Q: What surface does this antibody Fv cover on its target, flagellar assembly protein H from Nitrincola?

Target sequence: MISADDEERRLAFVRQRAMHDEATLLKEAREGGFEQGIAQGLEKGRQAQMSETALKLIVRTEMDDVMIAELSGLSVGQVEQLRLKANH

Starting design: VH: EVQLQQSGAELVKPGASVKLSCTASGFTLTSYRIHWVKQRPEQGLEWIGRIYPKYDEIKYDPKFQGKATITADTSSNAAYLQLSSLTSEDTAVYFCARYEGVIRYWGQGTLVTVSS VL: DIVLTQSPASLAVSLGQRATISCRASESVSQLGVTLLHWYQQKPGQPPKLLIYRASKLESGIPTRFSGSGSRTDFTLTINPVEADDVATYYCQQSLSKPAAFGGGTKLEIK

Co-folded model of the target and the binder:
């Protein structure tokens, strides 16, 4: 037989555990979203830098597209597309 | 075997124009940069310009702007160098060469003699 | 425009000795760790022949007695030992930017 005080204590414990679990889940989701946002931003910045490097080499140098790809980090096909665009 | 065969020697008058050819065998010329280099008698090598036909990309040394016209033609598998308003300073051997990260394959050269 | 200055304009070397040819660029011919300075040999009546590319890389079929060194603006072609077949004019060339300049040449003769 459970007294009114024992039942209230049980409900308080269950409620406190649920609030902790919810707070932990929200923190983990928020941290995961923040880390994913940083990763996306870093990747977009890296791609933009690679394209900028390749375009500078296309315009300013006589390097061939294989070397430009190696130095910029782009594929040869990406360099070729940039060269087509630069000459249009 | 990659080869660049250049047209024969030219004897031309001042003020005339001449068009030199550079025909490729063993490769598709329009897929490569083709460079043109001038060498006056007992003198050094001067870069004239180059064409990258795949991208319709043509570059000249400023000294040859207006003097030289570089073209290429897929059907003949050849590049061409036209020299206009010839003077005695244009008397030279003209080389074509294939670029592949560096200029590696050279034609045999064409002598142009401008006689007054 | 990048100007390449070669020295000496000519040199005479005894068979079996070392020949050293200098090329100086007015601006760096290196970018992103790549050096686009090349060496050519030319014998009378012939087109130039590639010896060394990217400052120090030996072209296929070229004897190991040819070597290149240097960085940014100062470059050296070394022939050691010199043989009779090496009588020629030697040119440095940069392909980093247009115009793809050549040096003035160095004529090698046997003493």
């Amino acid at each position: 037989m459970i007294s009114a005080d024992d039942e209230e204590r049980r409900l308080a414990f269950v409620r406190q555990r649920a609030m902790h679990d919810e707070a932990t889940l929200l923190k983990e989701a928020r941290e995961g979203g923040f880390e994913q946002g940083i990763a996306q931003g870093l990747e977009k910045g890296r791609q933009a830098q690679m394209s900028e490097t390749a375009l500078k080499l296309i315009v300013r140098t006589e390097m061939d597209d294989v070397m430009i790809a190696e130095l910029s980090g782009l594929s040869v096909g990406q360099v070729e597309q940039l060269r087509l665009k630069a000459n249009h | 075997e990659v080869q660049l065969q250049q047209s024969g020697a030219e004897l031309v008058k001042p003020g005339a124009s001449v068009k030199l050819s550079c025909t490729a065998s063993g490769f598709t010329l329009t897929s490569y940069r083709i460079h043109w280099v001038k060498q006056r008698p007992e003198q050094g090598l001067e870069w004239i310009g180059r064409i990258y036909p795949k991208y319709d990309e043509i570059k000249y040394d400023p000294k040859f702007q207006g003097k030289a016209t570089i073209t290429a033609d897929t059907s003949s598998n050849a590049a061409y160098l036209q020299l206009s308003s010839l003077t005695s300073e244009d008397t030279a051997v003209y080389f074509c060469a294939r670029y592949e990260g560096v200029i590696r394959y050279w034609g045999q050269g064409t002598l142009v003699t401008v006689s007054s | 425009d990048i100007v390449l200055t070669q020295s000496p304009a000519s040199l005479a070397v005894s068979l079996g000795q070392r020949a050293t040819i200098s090329c100086r660029a007015s601006e760096s011919v290196s970018q992103l760790g790549v050096t686009l300075l090349h060496w050519y040999q030319q014998k009378p009546g012939q087109p130039p022949k590639l010896l060394i590319y990217r400052a120090s890389k030996l072209e296929s079929g070229i004897p190991t007695r040819f070597s290149g060194s240097g960085s940014r603006t100062d470059f050296t072609l070394t022939i050691n030992p010199v043989e009779a077949d090496d009588v020629a004019t030697y040119y440095c060339q940069q392909s980093l930017s247009k115009p793809a300049a050549f040096g003035g040449g160095t004529k090698l003769e046997i003493k």

A: It covers a short loop, T61 to D64, and the neighboring helices, which present a hydrophobic patch and the charged residues E80 and R83. The structures and binding effects described here are all computed, and none has been measured. Binder residues carry H: for the heavy chain or L: for the light chain, and target residues have no prefix. Numbering runs sequentially along each chain.

Q: How does the starting design sit there?

A: H:R50 forms a salt bridge with E62, while H:R33, H:Y99 and the backbone of L:L96 hydrogen-bond to the target loop's backbone. In CDR-L1, L:Q31, L:L32, L:V34 and L:L36 cover the patch of L57, M63, M67 and L71. In CDR-H2, H:Y52 and H:Y55 lie against R83, H:K54 pairs with E80, and H:E57 reaches R83 and N87. This design is the current lead.

Q: Would H:R33A/L:R54W tighten or loosen the grip on the target?

A: Loosen it greatly, the prediction says. H:R33 in CDR-H1 bonds to the backbone of E62 and M63, and L:R54 in CDR-L2 rests on M67. Alanine cannot supply those bonds and tryptophan adds bulk, so either could be responsible. The variant has no reliable modelled placement, leaving its new contacts unknown.

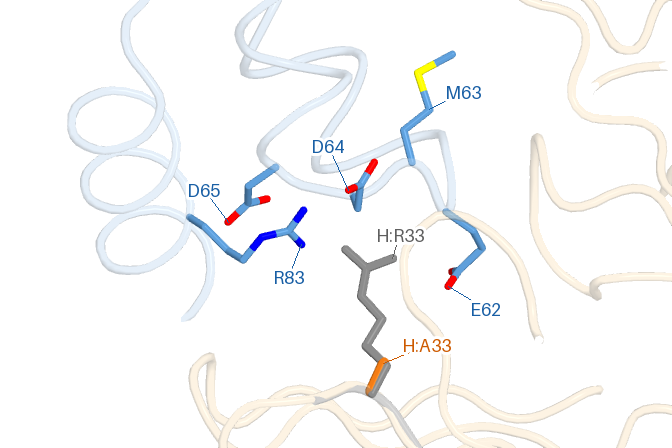
H:R33A is overlaid on the earlier design's pose near E62, M63, D64, D65 and R83, with the old side chain gray, the new one orange and target residues blue. Here and below, any dashes link polar atoms that lie close in one sampled model; a bond that most other predictions lack is treated as absent in the text.

Q: Is binding lost with L:S97N?

A: No, it is predicted to be preserved. Serine and asparagine alike only graze R60 and E62 from CDR-L3. Elsewhere, H:Y55 gains a hydrogen bond to D65 as H:E57 lets go of R83 and N87. The current lead stays.

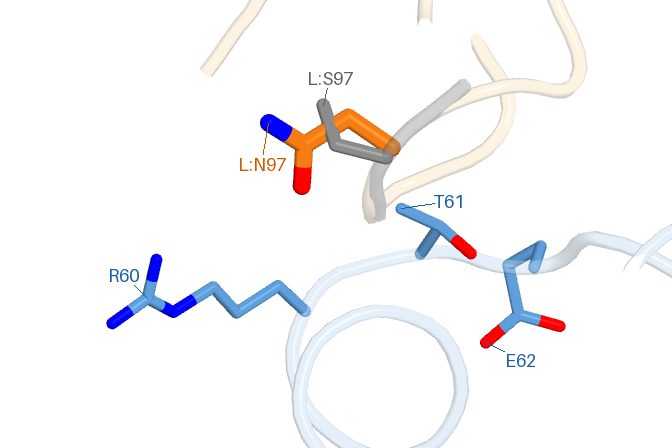
L:S97N is shown with R60, T61 and E62.

Q: Would the L:S95K/L:L96W variant bind more weakly than the current lead, or more strongly?

A: More weakly, as modelled. The backbone hydrogen bond with E62 shifts along CDR-L3 from L:L96 to L:K95, where serine made little contact. L:W96 lies against M63 as well as T61, and L:K98 reaches I58 and R60, but L:L36 leaves M67. The larger side chains may force a poorer fit, though neither can be singled out.

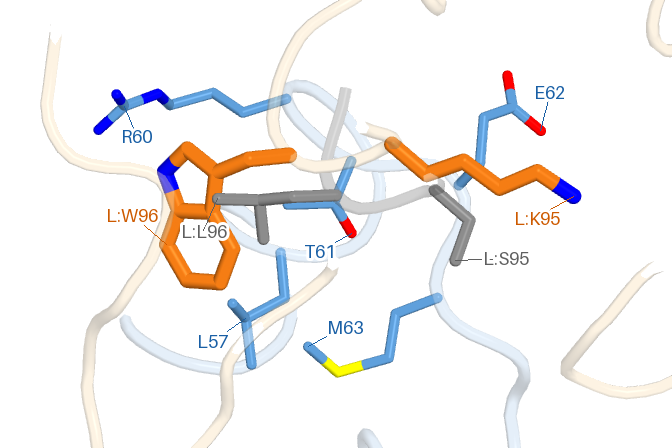
L:S95K/L:L96W is shown with L57, R60, T61, E62 and M63.

Q: Does L:R54M/L:S95M tend to improve or spoil binding?

A: It seems to do neither in the prediction. L:M54 rests on M67 as the arginine does, suggesting that this contact needs no positive charge. L:M95 stays marginal like the serine, just brushing E62. The pair is not kept.

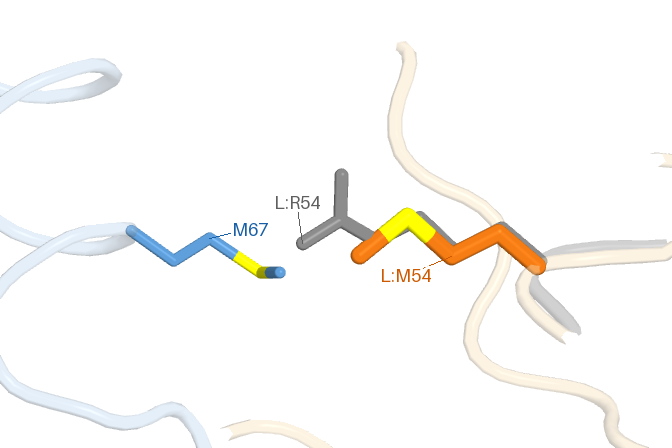
L:R54M is shown beside M67.

Q: What is the impact of L:R54Y/L:K98E on binding strength?

A: Predicted strength drops sharply. In the current lead, L:R54 meets M67 and L:K98 skims E62, but the variant yields no trustworthy complex for comparison. Glutamate might repel E62, or a rigid ring might fit beside M67 less well than a flexible chain. Both remain guesses.

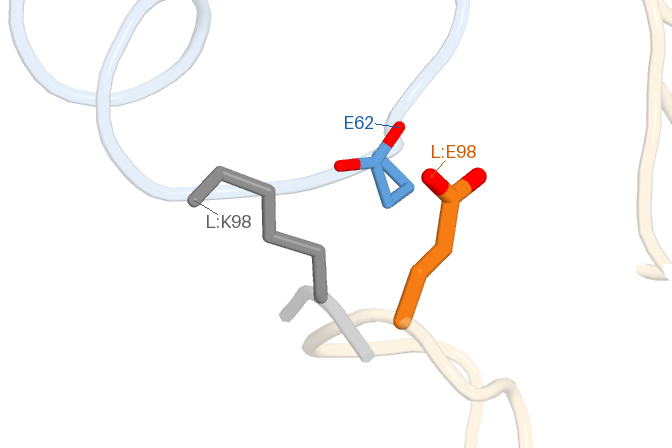
L:K98E is shown beside E62.

Q: Consider H:Y99G/L:L32R. Does it raise, lower or preserve binding?

A: It lowers computed binding. H:Y99 in CDR-H3 bonds to the E62 backbone and leans on D64, whereas glycine makes no lasting contact. L:R32 keeps the leucine's contact with L71 but trades L57 for T53. The missing tyrosine and the new charge on a hydrophobic patch are both plausible costs.

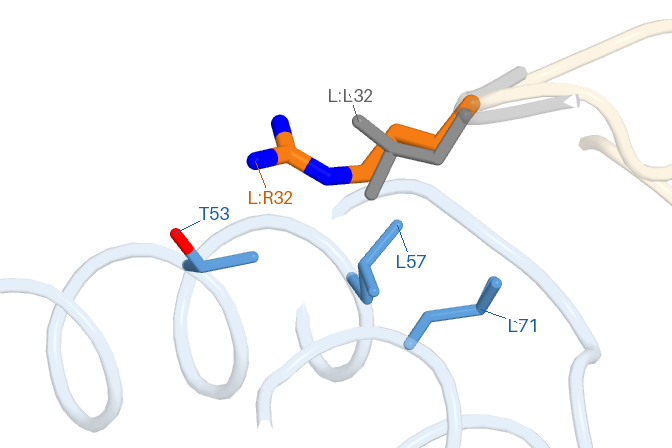
L:L32R is shown with T53, L57 and L71.

Q: Would L:L36M tighten or loosen the grip?

A: Tighten it, by prediction, and this design becomes the current lead. Leucine touches M63 and M67, while methionine settles on M63 alone. L:V34 now reaches M63 too, the H:Y99 ring switches from D64 to E62, and H:E57 loses its hydrogen bond to N87. An unbranched, flexible hydrophobic chain may let its neighbors seat better around the target loop.

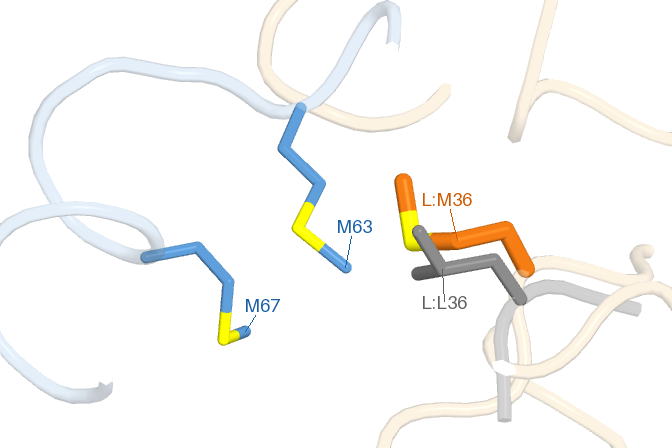
L:L36M is shown with M63 and M67.

Q: Is binding lost with H:Y99N?

A: Yes, modelled binding declines. Tyrosine lies against E62 and hydrogen-bonds to its backbone, but asparagine hardly reaches it. L:Q31 also slips off M63. Asparagine can form hydrogen bonds, yet is probably too short to make this one.

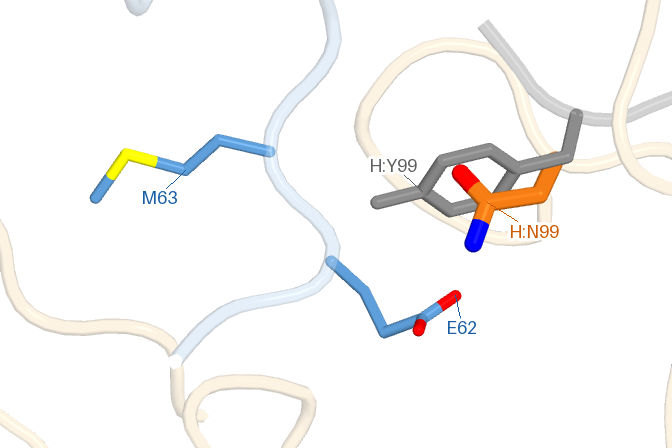
H:Y99N is shown with E62 and M63.

Q: Would the L:L32P variant bind more weakly than the current lead, or more strongly?

A: Far more weakly, according to the prediction. Leucine spans L57 and L71, while proline keeps only a faint touch on L71. A new salt bridge from L:K98 to E62 does not compensate. Lost hydrophobic cover is a likely cause, and proline may also distort CDR-L1.

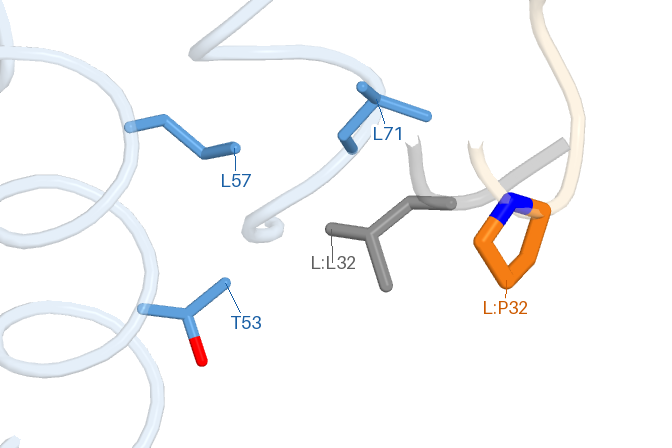
L:L32P is shown with T53, L57 and L71.

Q: Does H:R33K/H:G101L tend to improve or spoil binding?

A: It is expected to spoil it badly. Lysine retains the salt bridge and backbone bond that H:R33 makes with E62 in the current lead, but drops the bond to M63, which L:Q31 also leaves. In CDR-H3, H:L101 presses on D64 and M67, where glycine scarcely meets D64. The weaker hold on M63 or crowding by leucine could be at fault.

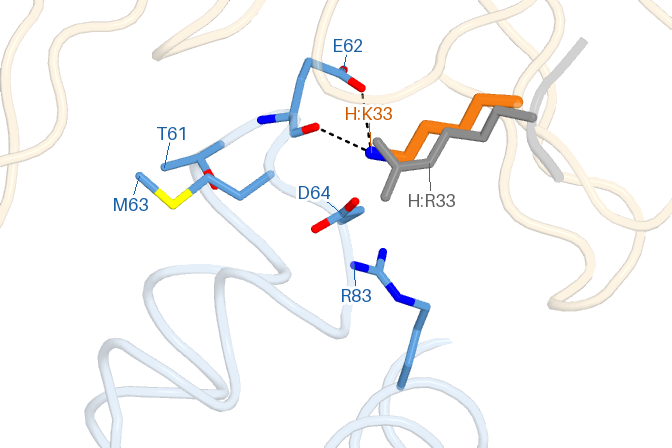
H:R33K is shown with T61, E62, M63, D64 and R83.

Q: What does L:L96N do to binding strength?

A: Computed strength decreases. Leucine sits against T61 and shares a backbone hydrogen bond with E62, whereas asparagine only skirts the loop. The backbone bond passes to L:S95, and L:L32 loses L57. Leucine's size and nonpolar surface may help hold the light chain in register.

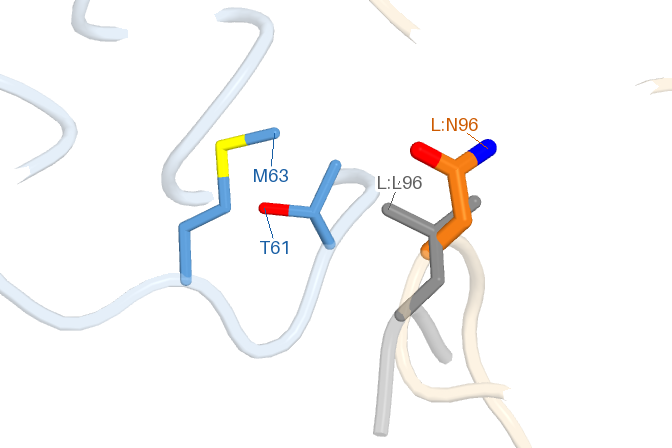
L:L96N is shown with T61 and M63.

Q: Consider L:Q31F/L:V34I. Does it raise, lower or preserve binding?

A: It lowers predicted binding. L:F31 keeps L57 but exchanges M63 for T61. L:I34 keeps M63 and L71 but gives up M67, which L:M36 picks up, and L:L32 comes off L71. Extra hydrophobic bulk appears to disturb the fit of CDR-L1, though each substitution's share is unknown.

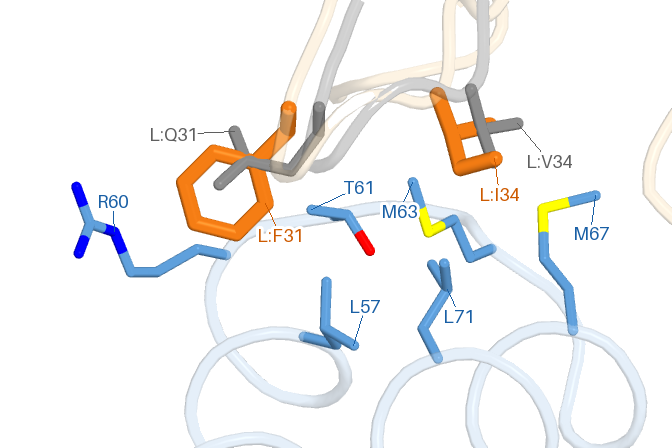
L:Q31F/L:V34I is shown with L57, R60, T61, M63, M67 and L71.

Q: Would H:T30R/L:K98A tighten or loosen the grip?

A: Tighten it, as modelled, so both join L:L36M in the current lead. L:A98 nestles against E62, which the lysine only skims, and H:K59 gains a salt bridge to E62. Neither H:T30 nor H:R30 makes sustained target contact. The smaller side chain may leave room around the glutamate, but an indirect contribution from the arginine cannot be excluded.

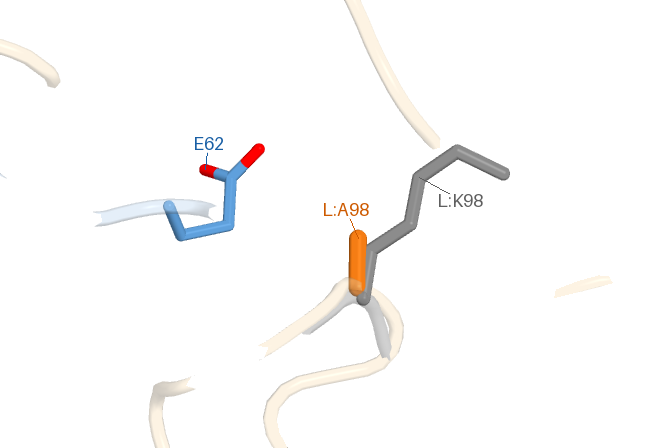
L:K98A is shown beside E62.

Q: Is binding lost with H:Y99F?

A: Yes, it is predicted to decline. Phenylalanine lacks only the hydroxyl, yet the bond to the E62 backbone disappears and the ring is left in slight contact. Together with the asparagine result, this suggests that the position needs both tyrosine's reach and its hydroxyl.

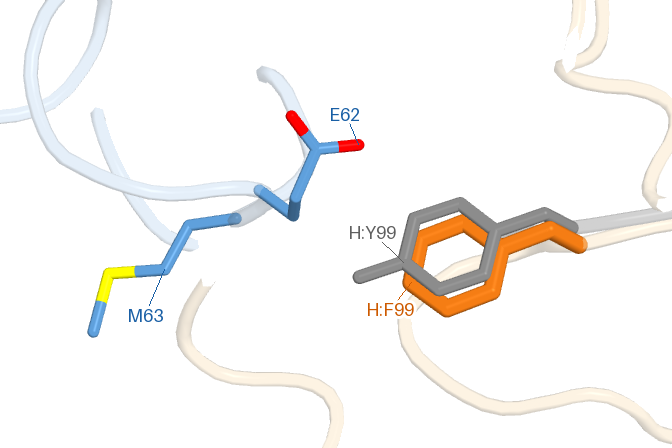
H:Y99F is shown with E62 and M63.

Q: Would the H:R33M/L:Q31E variant bind more weakly than the current lead, or more strongly?

A: Probably neither, as the predictions are roughly equal. H:M33 gives up arginine's bonds to E62 and M63 and rests on D64. L:E31 leaves L57 and M63 for T61 and a salt bridge with R60. H:Y52 also gains contact with D64 and hydrogen bonds to D65, while L:L32 loses L71. The new interactions may offset the lost ones, and the current lead stays.

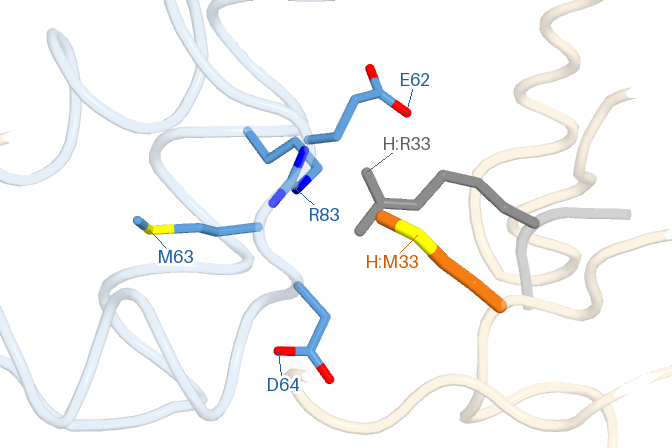
H:R33M is shown with E62, M63, D64 and R83.

Q: Does H:K54R tend to improve or spoil binding?

A: It seems to do neither to computed binding. Both residues form the salt bridge with E80, so the positive charge probably matters more than the group carrying it. The lysine is retained.

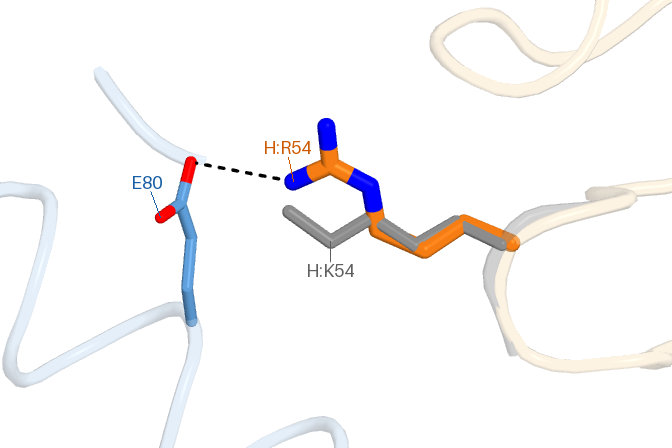
H:K54R is shown beside E80.

Q: What is the impact of H:E57D/L:Q31T on binding strength?

A: Predicted strength is about unchanged. In the current lead H:E57 merely brushes N87, as does aspartate. L:T31 keeps glutamine's contact with M63 and loses L57, apparently at little cost. The pair is not carried forward.

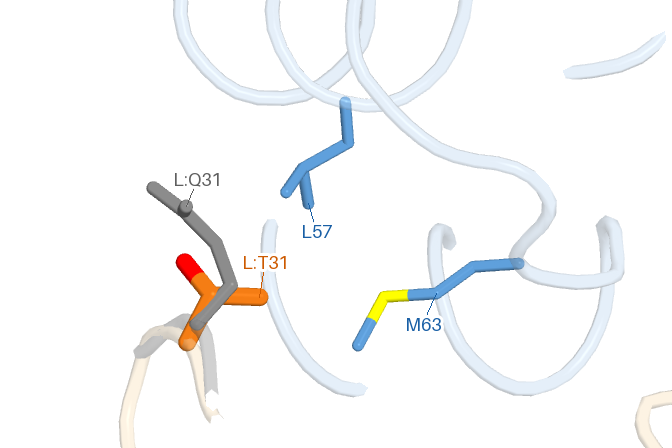
L:Q31T is shown with L57 and M63.

Q: Which design comes out best overall?

A: The one carrying H:T30R/L:L36M/L:K98A. It is predicted to bind far better than the starting design, with moderate confidence in the modelled interface.

Final design: VH: EVQLQQSGAELVKPGASVKLSCTASGFTLRSYRIHWVKQRPEQGLEWIGRIYPKYDEIKYDPKFQGKATITADTSSNAAYLQLSSLTSEDTAVYFCARYEGVIRYWGQGTLVTVSS VL: DIVLTQSPASLAVSLGQRATISCRASESVSQLGVTMLHWYQQKPGQPPKLLIYRASKLESGIPTRFSGSGSRTDFTLTINPVEADDVATYYCQQSLSAPAAFGGGTKLEIK

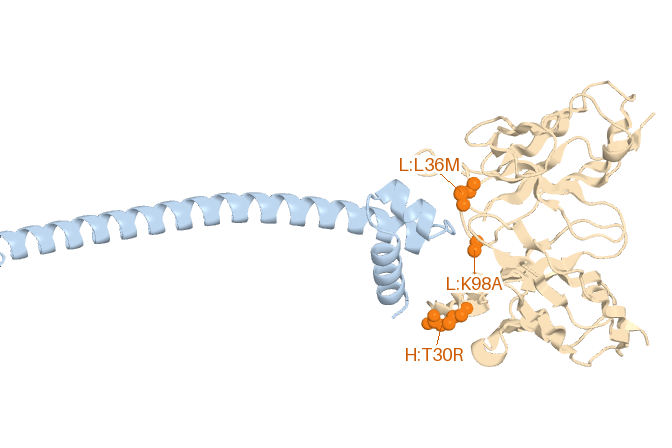
The whole final complex is shown with the target pale blue, the binder pale orange and the side chains of H:T30R/L:L36M/L:K98A as orange spheres.

Q: What does this target want from a binder?

A: The predictions favor a close hold on E62 and its loop. H:R33, H:R50 and H:K59 supply positive charge, H:Y99 reaches the backbone with its hydroxyl, and L:L96 rests on T61 while bonding backbone to backbone with E62. A small L:A98 is favored, at least alongside H:R30. H:R33 can give way to methionine when L:E31 accompanies it.

On the patch of L57, M63, M67 and L71, they favor moderately sized hydrophobic side chains: L:L32, L:V34 and the flexible L:M36. On the other flank, lysine or arginine at H:54 meets E80, and H:Y52 and H:Y55 cover R83.

They argue against replacing H:Y99, placing proline at L:32 or placing asparagine at L:96. Other warnings come only from paired substitutions and are less certain: aromatic rings at L:54, glutamate at L:98, arginine at L:32, alanine or lysine at H:33, lysine at L:95, and added bulk at H:101, L:31, L:34 or L:96.